# Nanobody substitutions against a DUF2218 domain-containing protein

The target was a DUF2218 domain-containing protein from an unclassified Microbulbifer: MSTINKVEAEHDSQFLAFSTVIHIDSQKMIRRLCKHFAHKVNARWSSERGHIEFDMGFCDMNGSGDQLDLRCGANSGAELKEIIDCIDSHFLRFAKGVECSPQWNLMNS

The starting nanobody, numbered sequentially rather than by an antibody scheme, was: QVQLQESGGGLVQPGGSLRLSCAASGSISSIWRTGWYRQPPGKQREWVATITVTGGTYYADSVKGRFAISRDNAKNTVYLQMNDLKPEDTAVYYCNAFSAESNSWGQGTQVTVSS

Co-folded model of the target and the binder:
């Protein structure tokens, strides 16, 4: 799988999703997301990587300059969607109008 | 930097069991996420299972109920217990570790399920 937005809608049983966001300050976004969630859940980060452990799954972040790779996992499609929606809403808020919202692809195949 | 070495692969009949091991060169308690992936012959690598630093476990739908991932911090090792193996489980199995410093992969171990 090499493309963003591929086969997103058709596979409820896929429980790992990824997204690549470009034209973003990856270090700043990792810090903002992880610091925000660290008040509620286990979150760990460095300048280039982040890990957020939600009750129902996780989100990993890997930054490289102006590119941020996101990877979310859960034990069900419904839980995965909940995590993705949560990440999306906070991402859009912290990105302050930049056209860089995540587009997710499932990895279960 | 974490280095990973898989072991425990082999040839097994359908319905059989194997336990894979992933030995880490550093403390696995400093690793945020360890996972198993597999690459079936002629196909792309696919996710199998994940264990996180808090002990959460996550599985691909195709292996749920048959595979179990676990961690032994004293031995710096992550395990994948594979039960009720099927021919479609045939693949090279890779261990992956995600930490503050790296996203590391092992060299892989071959699992072949065949009568």
């Amino acid at each position: 799988m090499s493309t963003i937005n591929k086969v997103e809608a058709e596979h409820d049983s896929q429980f790992l999703a990824f997204s690549t966001v470009i034209h973003i300050d990856s270090q700043k976004m990792i810090r903002r997301l992880c610091k925000h969630f660290a008040h509620k859940v286990n979150a760990r980060w460095s300048s280039e990587r982040g890990h957020i452990e939600f009750d129902m799954g996780f989100c990993d972040m890997n930054g490289s300059g102006d590119q941020l790779d996101l990877r979310c996992g859960a034990n069900s499609g419904a839980e995965l969607k909940e995590i993705i929606d949560c990440i999306d809403s906070h991402f859009l808020r912290f990105a302050k109008g930049v056209e860089c919202s995540p587009q997710w692809n499932l990895m279960n195949s | 930097q974490v280095q990973l070495q898989e072991s425990g692969g082999g040839l097994v009949q359908p319905g059989g069991s194997l336990r894979l091991s992933c030995a880490a060169s550093g403390s696995i308690s400093s690793i945020w996420r360890t996972g198993w992936y597999r690459q079936p012959p002629g196909k792309q690598r696919e996710w199998v299972a994940t264990i996180t630093v808090t002990g959460g476990t996550y599985y691909a739908d195709s292996v749920k109920g048959r595979f179990a991932i676990s961690r032994d911090n004293a031995k710096n090792t992550v395990y994948l217990q594979m039960n009720d193996l099927k021919p479609e489980d045939t693949a090279v199995y890779y261990c992956n570790a995600f930490s503050a410093e790296s996203n590391s992969w092992g060299q892989g171990t071959q699992v072949t399920v065949s009568s």

All structures and binding effects described here are computed predictions, not experimental measurements.

## 1. Y58F

Binder Y58, in CDR2, hydrogen-bonded to target E53 and packed against target G57, F58, A74 and N75. Putting Y58F into the binder made predicted affinity fall sharply. The mutant had no reliable pose, so although only a hydroxyl was removed, the drop could not be pinned on the bond to E53.

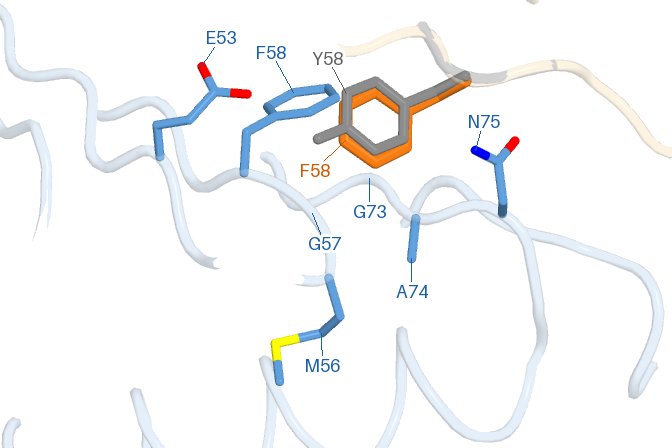
Y58F overlaid on the parent pose near target E53, F58 and N75, with the old side chain gray, the new one orange and target residues blue. Here and below, any dashes link polar atoms that lie close in one sampled model; the discussion ignores those that don't recur across predictions.

## 2. G56K

Binder G56, in CDR2, only grazed target E53. With G56K introduced into the parent sequence, predicted binding was essentially unchanged. The lysine hydrogen-bonded to the backbone of target F54, but binder T52 lost its packing on target H51, and binder Y58 its bond to E53. Gain and losses may have cancelled.

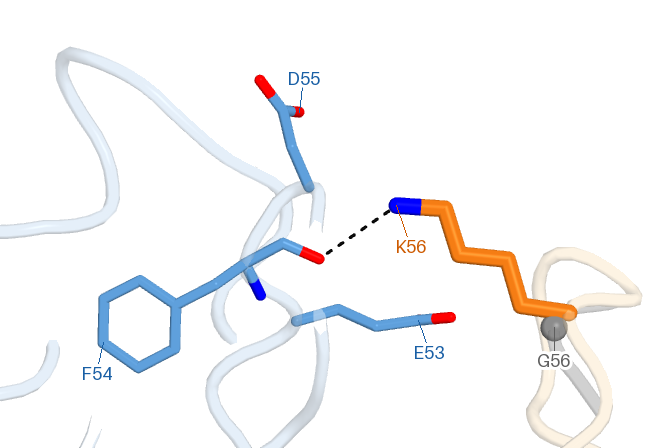
G56K beside target E53, F54 and D55.

## 3. S99R

Binder S99, in CDR3, made marginal contact with target R49. In silico, the S99R mutant's affinity declined steeply relative to the parent sequence. No dependable complex emerged. A long cationic side chain might have been repelled by R49, or its bulk might have disturbed the loop.

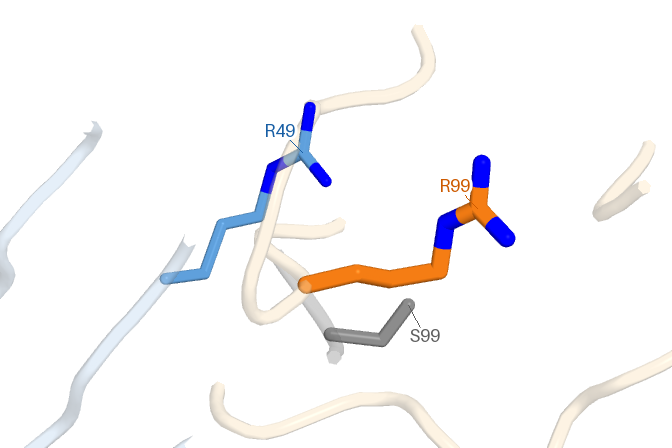
S99R overlaid on the parent pose near target R49.

## 4. W32K, Y58N and F98K

Binder W32, in CDR1, lay against target R44, W45, R49, G50 and H51. Binder Y58 held its site by target E53 and F58, while binder F98, in CDR3, packed on target R49 and D60. Against the parent sequence, this mutant was predicted to be a much poorer binder. Its placement was uncertain. Stripping out the rings and putting lysines near target arginines were both plausible causes, but no substitution could be singled out.

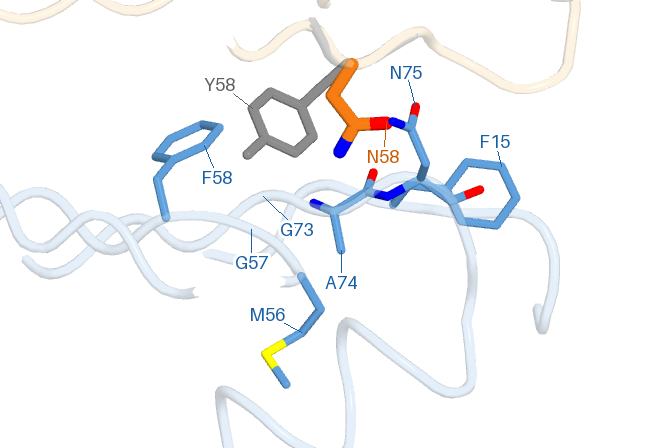
Y58N overlaid on the parent pose near target G57, F58, A74 and N75.

## 5. T54S

Binder T54, in CDR2, packed on target N42 and E53 and hydrogen-bonded to the latter. Predicted affinity following T54S turned out about the same. Serine bonded to both residues, also using its backbone to reach E53, while binder Y58 lost its own bond to E53. The threonine methyl seemed dispensable, as did that tyrosine bond here.

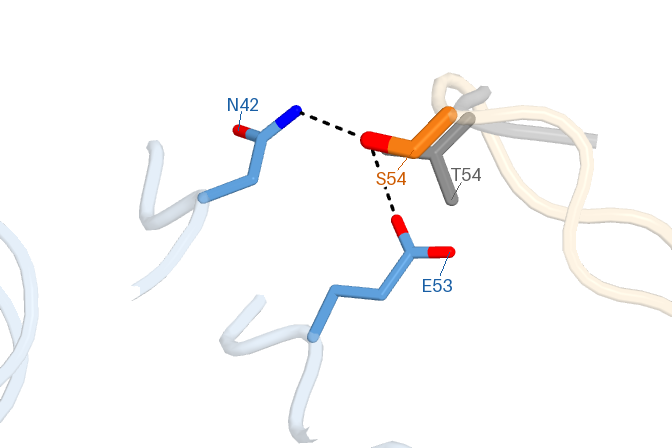
T54S beside target N42 and E53.

## 6. S99Y

This mutant returned to binder S99, on the fringe of target R49. The modelled interface with S99Y was likely far worse than that of the parent sequence. No trustworthy pose was found. Since a neutral ring fared as badly as arginine, size or loop shape seemed a better explanation than charge alone.

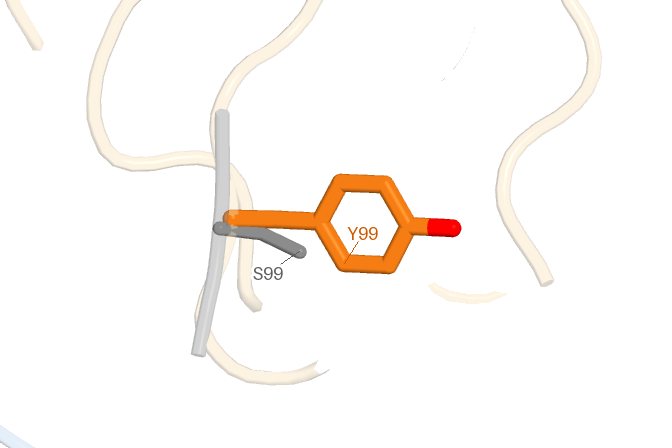
S99Y, with no target residue close enough to be drawn.

## 7. T52G

Binder T52, in CDR2, packed against target strand residues H51, E53 and F58 and hydrogen-bonded to E53. When T52G went into the binder, predicted affinity dropped heavily. The model could not place the mutant with confidence. Glycine offered neither packing nor a hydroxyl, and may also have loosened CDR2.

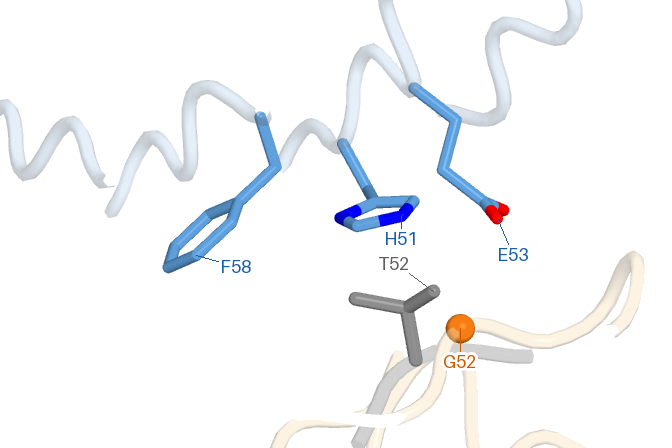
T52G beside target H51, E53 and F58.

## 8. T52G, Y59E and S99T

Binder T52 sat against target H51, E53 and F58, the backbone of binder Y59 in CDR2 bonded to target N75, and binder S99 skimmed target R49. Introducing the three substitutions greatly weakened predicted binding. The pose was again unresolved. T52G had done as much alone, so little could be learned about the other two.

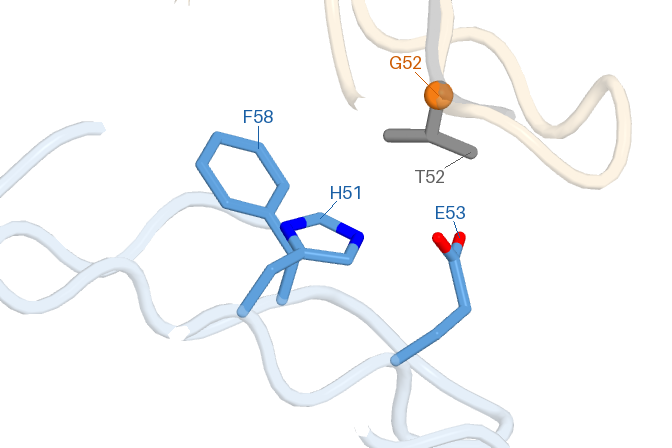
T52G overlaid on the parent pose near target H51, E53 and F58.

## 9. T54R, G56Y and Y58F

These CDR2 positions all bordered target E53: binder T54 and Y58 hydrogen-bonded to it, and G56 brushed it. The mutant's computed affinity declined far below that of the parent sequence. There was no credible pose to inspect. Y58F alone had been as damaging in this background, leaving the effects of the two bulkier substitutions unknown.

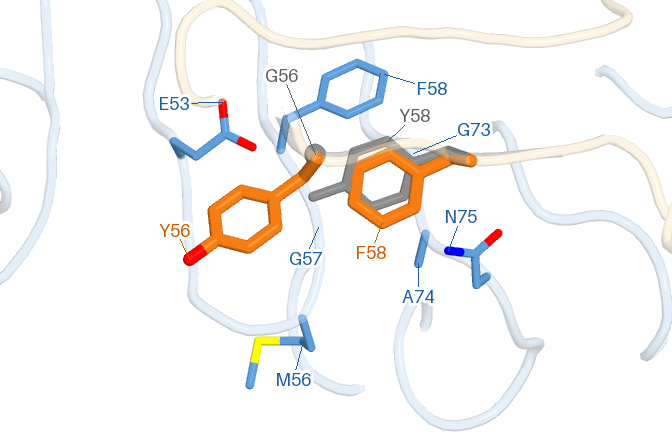
Y58F and G56Y overlaid on the parent pose near target E53, M56, F58 and N75.

## 10. T54V

Binder T54 touched target N42 and offered its hydroxyl to target E53. T54V was predicted to leave the binder about as good as the parent sequence. Valine kept the packing on both residues without the hydrogen bond, and binder framework residue D61 gained contact with target D12. Together with T54S, this suggested that a small side chain sufficed, polar or not.

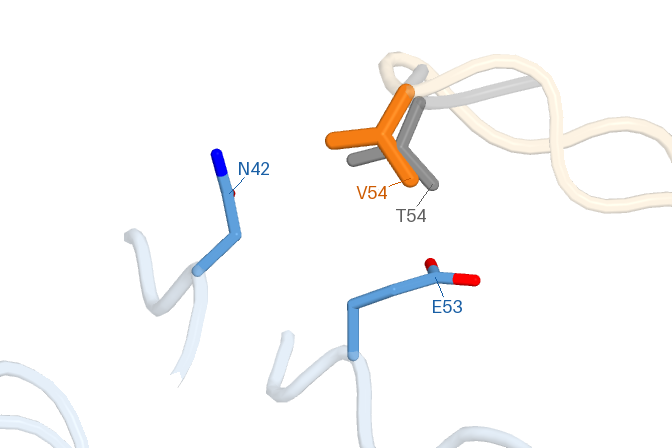
T54V beside target N42 and E53.

## 11. R33F

Binder R33, in CDR1, packed on target F58 and D60 and formed a salt bridge with D60. Affinity following R33F came out much lower in the prediction. The mutant had no settled pose. A rigid, nonpolar ring probably suited the D60 carboxylate poorly, offering it neither a charge nor a hydrogen bond.

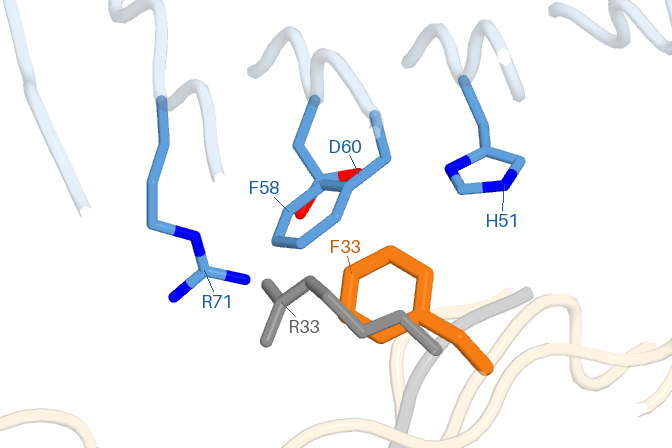
R33F beside target H51, F58, D60 and R71.

## 12. W32T, Y58V and E101D

Binder W32 covered the target patch around R44 and H51, binder Y58 lay against target F58 and its neighbours, and the backbone of binder E101, in CDR3, bonded to target R49. The predicted interface was likely much worse than the parent's. No convincing complex formed. Trading broad rings for short branched side chains may have cost too much packing, though the individual effects were not separable.

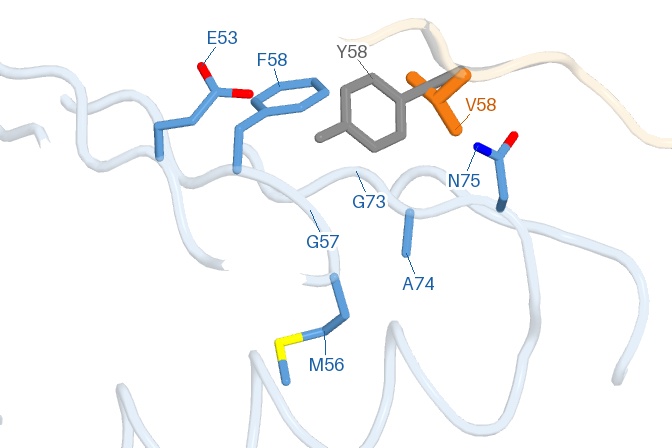
Y58V overlaid on the parent pose near target E53, F58, A74 and N75.

## 13. S29E, Y58Q and S99W

Binder S29, in CDR1, lightly touched target R44, as binder S99 did target R49. Binder Y58 bonded to target E53 and packed from G57 to the N75 loop. With these substitutions in the binder, modelled affinity fell a long way. The pose was unreliable. Losing the ring at 58 or adding bulk at 99 could each have been responsible, and S29E could not be judged.

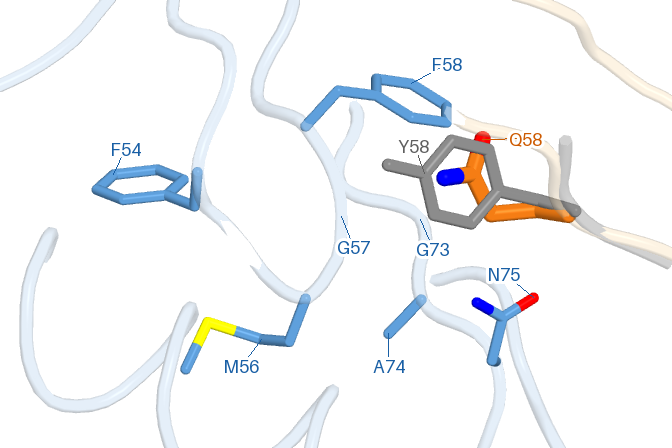
Y58Q beside target M56, G57, F58 and N75.

## 14. T50Y

Binder T50, in CDR2, contacted only target F58. When T50Y was introduced into the parent sequence, predicted binding improved. The tyrosine reached target strand residues L16 and R71 as well as F58, probably filling space that threonine had left open. The gain came despite binder R33 losing its packing on target D60 and sitting near the like-charged target R71, and binder Y59 losing its backbone bond to target N75. This mutant became the parent sequence.

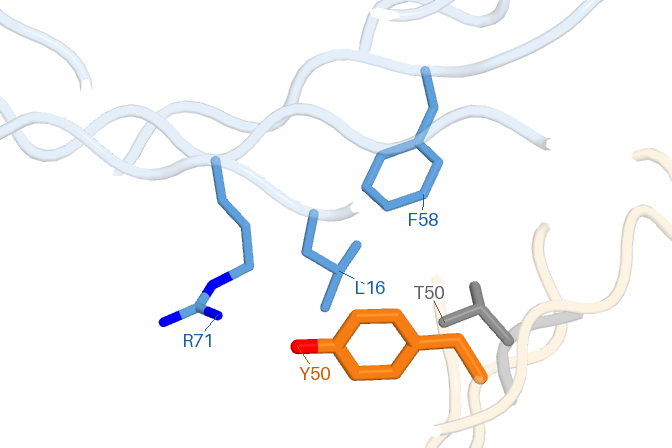
T50Y beside target L16, F58 and R71.

## 15. Y58W

In the new parent, binder Y58 packed on target G57, F58, A74 and N75. In silico, the Y58W mutant's affinity fell well short of the parent's. Tryptophan kept the contacts with G57 and F58 but lost those with loop residues A74 and N75. The larger ring apparently could not fit against strand and loop together.

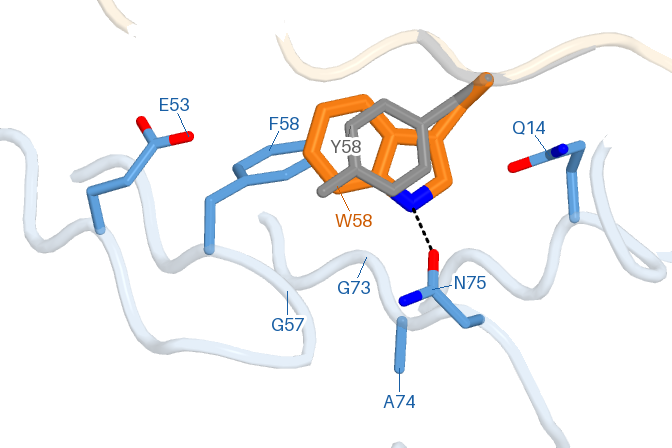
Y58W near target G57, F58, A74 and N75, with the parent binder overlaid on the new pose.

## 16. Y50T, G56K and Y58F

Binder Y50 spanned target L16, F58 and R71, binder G56 had no consistent contact, and binder Y58 lay between target G57 and N75. Against the parent sequence, the combination was predicted to make a far poorer binder.

The restored threonine touched only target F58. Binder K56 formed salt bridges with target E53 and D55 and bonded to the F54 backbone, while binder F58 added target M56 to its contacts. Binder R33 and Y59 recovered the contacts lost in mutant 14, but binder T52 came away from target H51. Giving up Y50 probably contributed, although the contacts did not account for so large a drop.

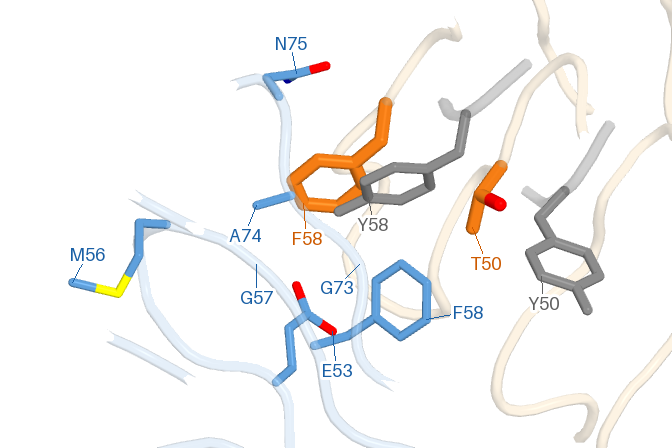
Y58F and Y50T, with target E53, M56, F58 and N75 among the residues drawn.

## 17. R33S, G56K and Y58F

Binder R33 packed on target F58 and paired with target D60, but lay close to the positive charge of target R71. Binder G56 had no steady partner, and binder Y58 rested on target G57, F58, A74 and N75. Predicted affinity following these substitutions turned out much higher, and the mutant became the parent sequence.

The pose shifted. Binder S33 hydrogen-bonded to target D60. Binder K56 packed on target E53, bonded to the F54 backbone and formed a salt bridge with D55, and binder F58 again picked up target M56. Binder Y50 left target L16, packed on H51 and hydrogen-bonded to both H51 and D60.

Shrinking R33 plausibly relieved repulsion from R71 and let Y50 settle. Mutant 16 had also carried K56 and F58, which pointed to the pairing of S33 with Y50, but no substitution was isolated in this background.

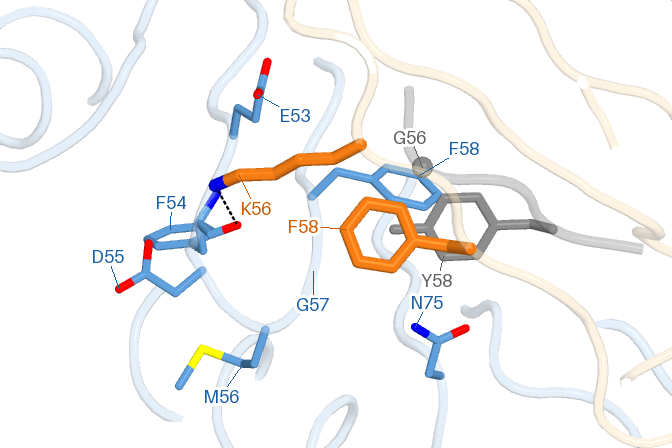
Y58F and G56K beside target E53, F54, D55, M56, F58 and N75.

## 18. T52M, F98Q and E101D

Binder T52 packed on target H51 and E53 and bonded to E53. Binder F98 lay on target R49, D60 and M61, and the backbone of binder E101 bonded to R49. The computed interface was likely far worse than that of the parent sequence.

Methionine added packing on target F58 but lost the E53 bond. Glutamine bonded to the backbones of target G50 and M61 but no longer packed on R49, which the aspartate scarcely reached. Binder K56 gained a bond to the target D55 backbone, and binder Y50 exchanged its bonds to target H51 and D60 for one to R71. The new bonds apparently did not compensate, though the responsible substitution remained unclear.

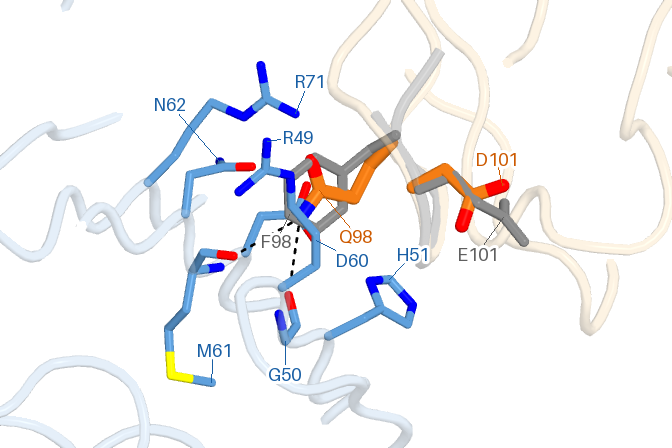
F98Q and E101D near target R49, G50, D60 and M61.

## 19. Y50F, F98Y and S102K

Binder Y50 hydrogen-bonded to target H51 and D60 and packed on both, as well as on target F58. Binder F98 lay on target R49, D60 and M61, and binder S102, in CDR3, grazed R49. Putting these substitutions into the binder sharply lowered predicted affinity.

Binder F50 retained only target F58. Binder Y98 bonded to the target G50 and M61 backbones, K102 stayed peripheral, and binder N103 gained a bond to target R49. Binder W47, F58 and N96 lost contacts with target F15, M56 and R71, respectively. Removing the Y50 hydroxyl was a plausible cause, but it was not tested alone.

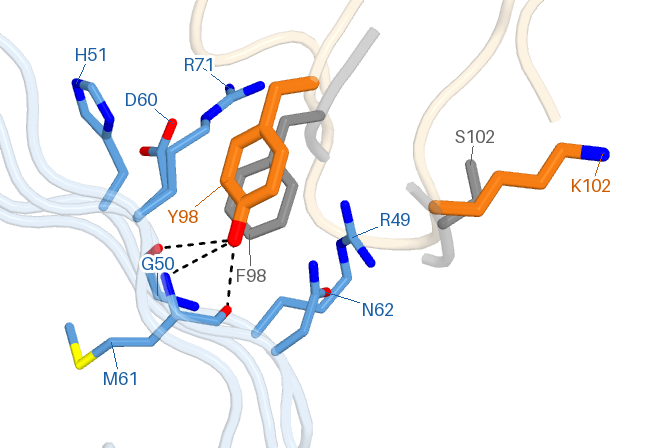
F98Y and S102K near target R49, G50, D60 and M61.

## The best design and what the target favors

Mutant 17 was best overall, carrying R33S, T50Y, G56K and Y58F, with a confidently modelled interface and far better predicted binding than the start: QVQLQESGGGLVQPGGSLRLSCAASGSISSIWSTGWYRQPPGKQREWVAYITVTGKTFYADSVKGRFAISRDNAKNTVYLQMNDLKPEDTAVYYCNAFSAESNSWGQGTQVTVSS

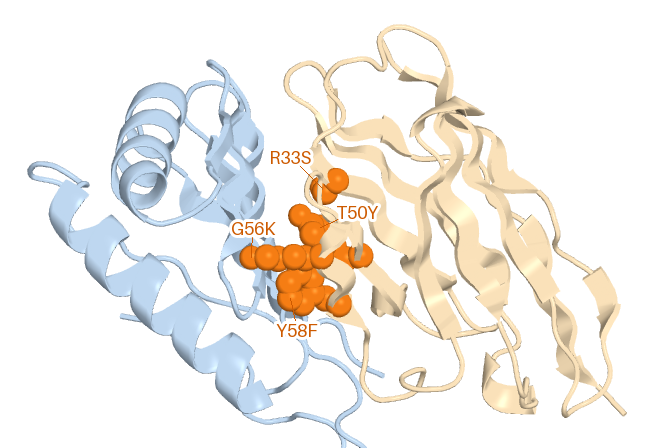
The final complex, with the target pale blue, the binder pale orange and side chains that differ from the start as orange spheres.

The predictions favored tyrosine at binder position 50, the only substitution to help by itself. In the best design it packed on target F58 and bonded to H51 and D60, with a small polar residue at binder 33 also serving D60. Binder 58 appeared to need a six-membered ring against target G57, F58, A74 and N75, though phenylalanine succeeded only alongside S33, Y50 and K56. Near the acidic target E53 and D55, the favored binder residues were threonine at 52, a small side chain at 54 and, in the final combination, lysine at 56.

Binder W32 and F98 supplied aromatic packing around target R49 and were best retained, although neither was changed alone. The backbones of binder A100 and E101 also held R49, while the framework around binder Y37, W47 and D61 covered the target's S13 to L16 stretch. The predictions argued against bulk at binder 99, glycine at 52, phenylalanine at 33 and tryptophan at 58, and against accepting new hydrogen bonds elsewhere at the expense of those made by binder Y50.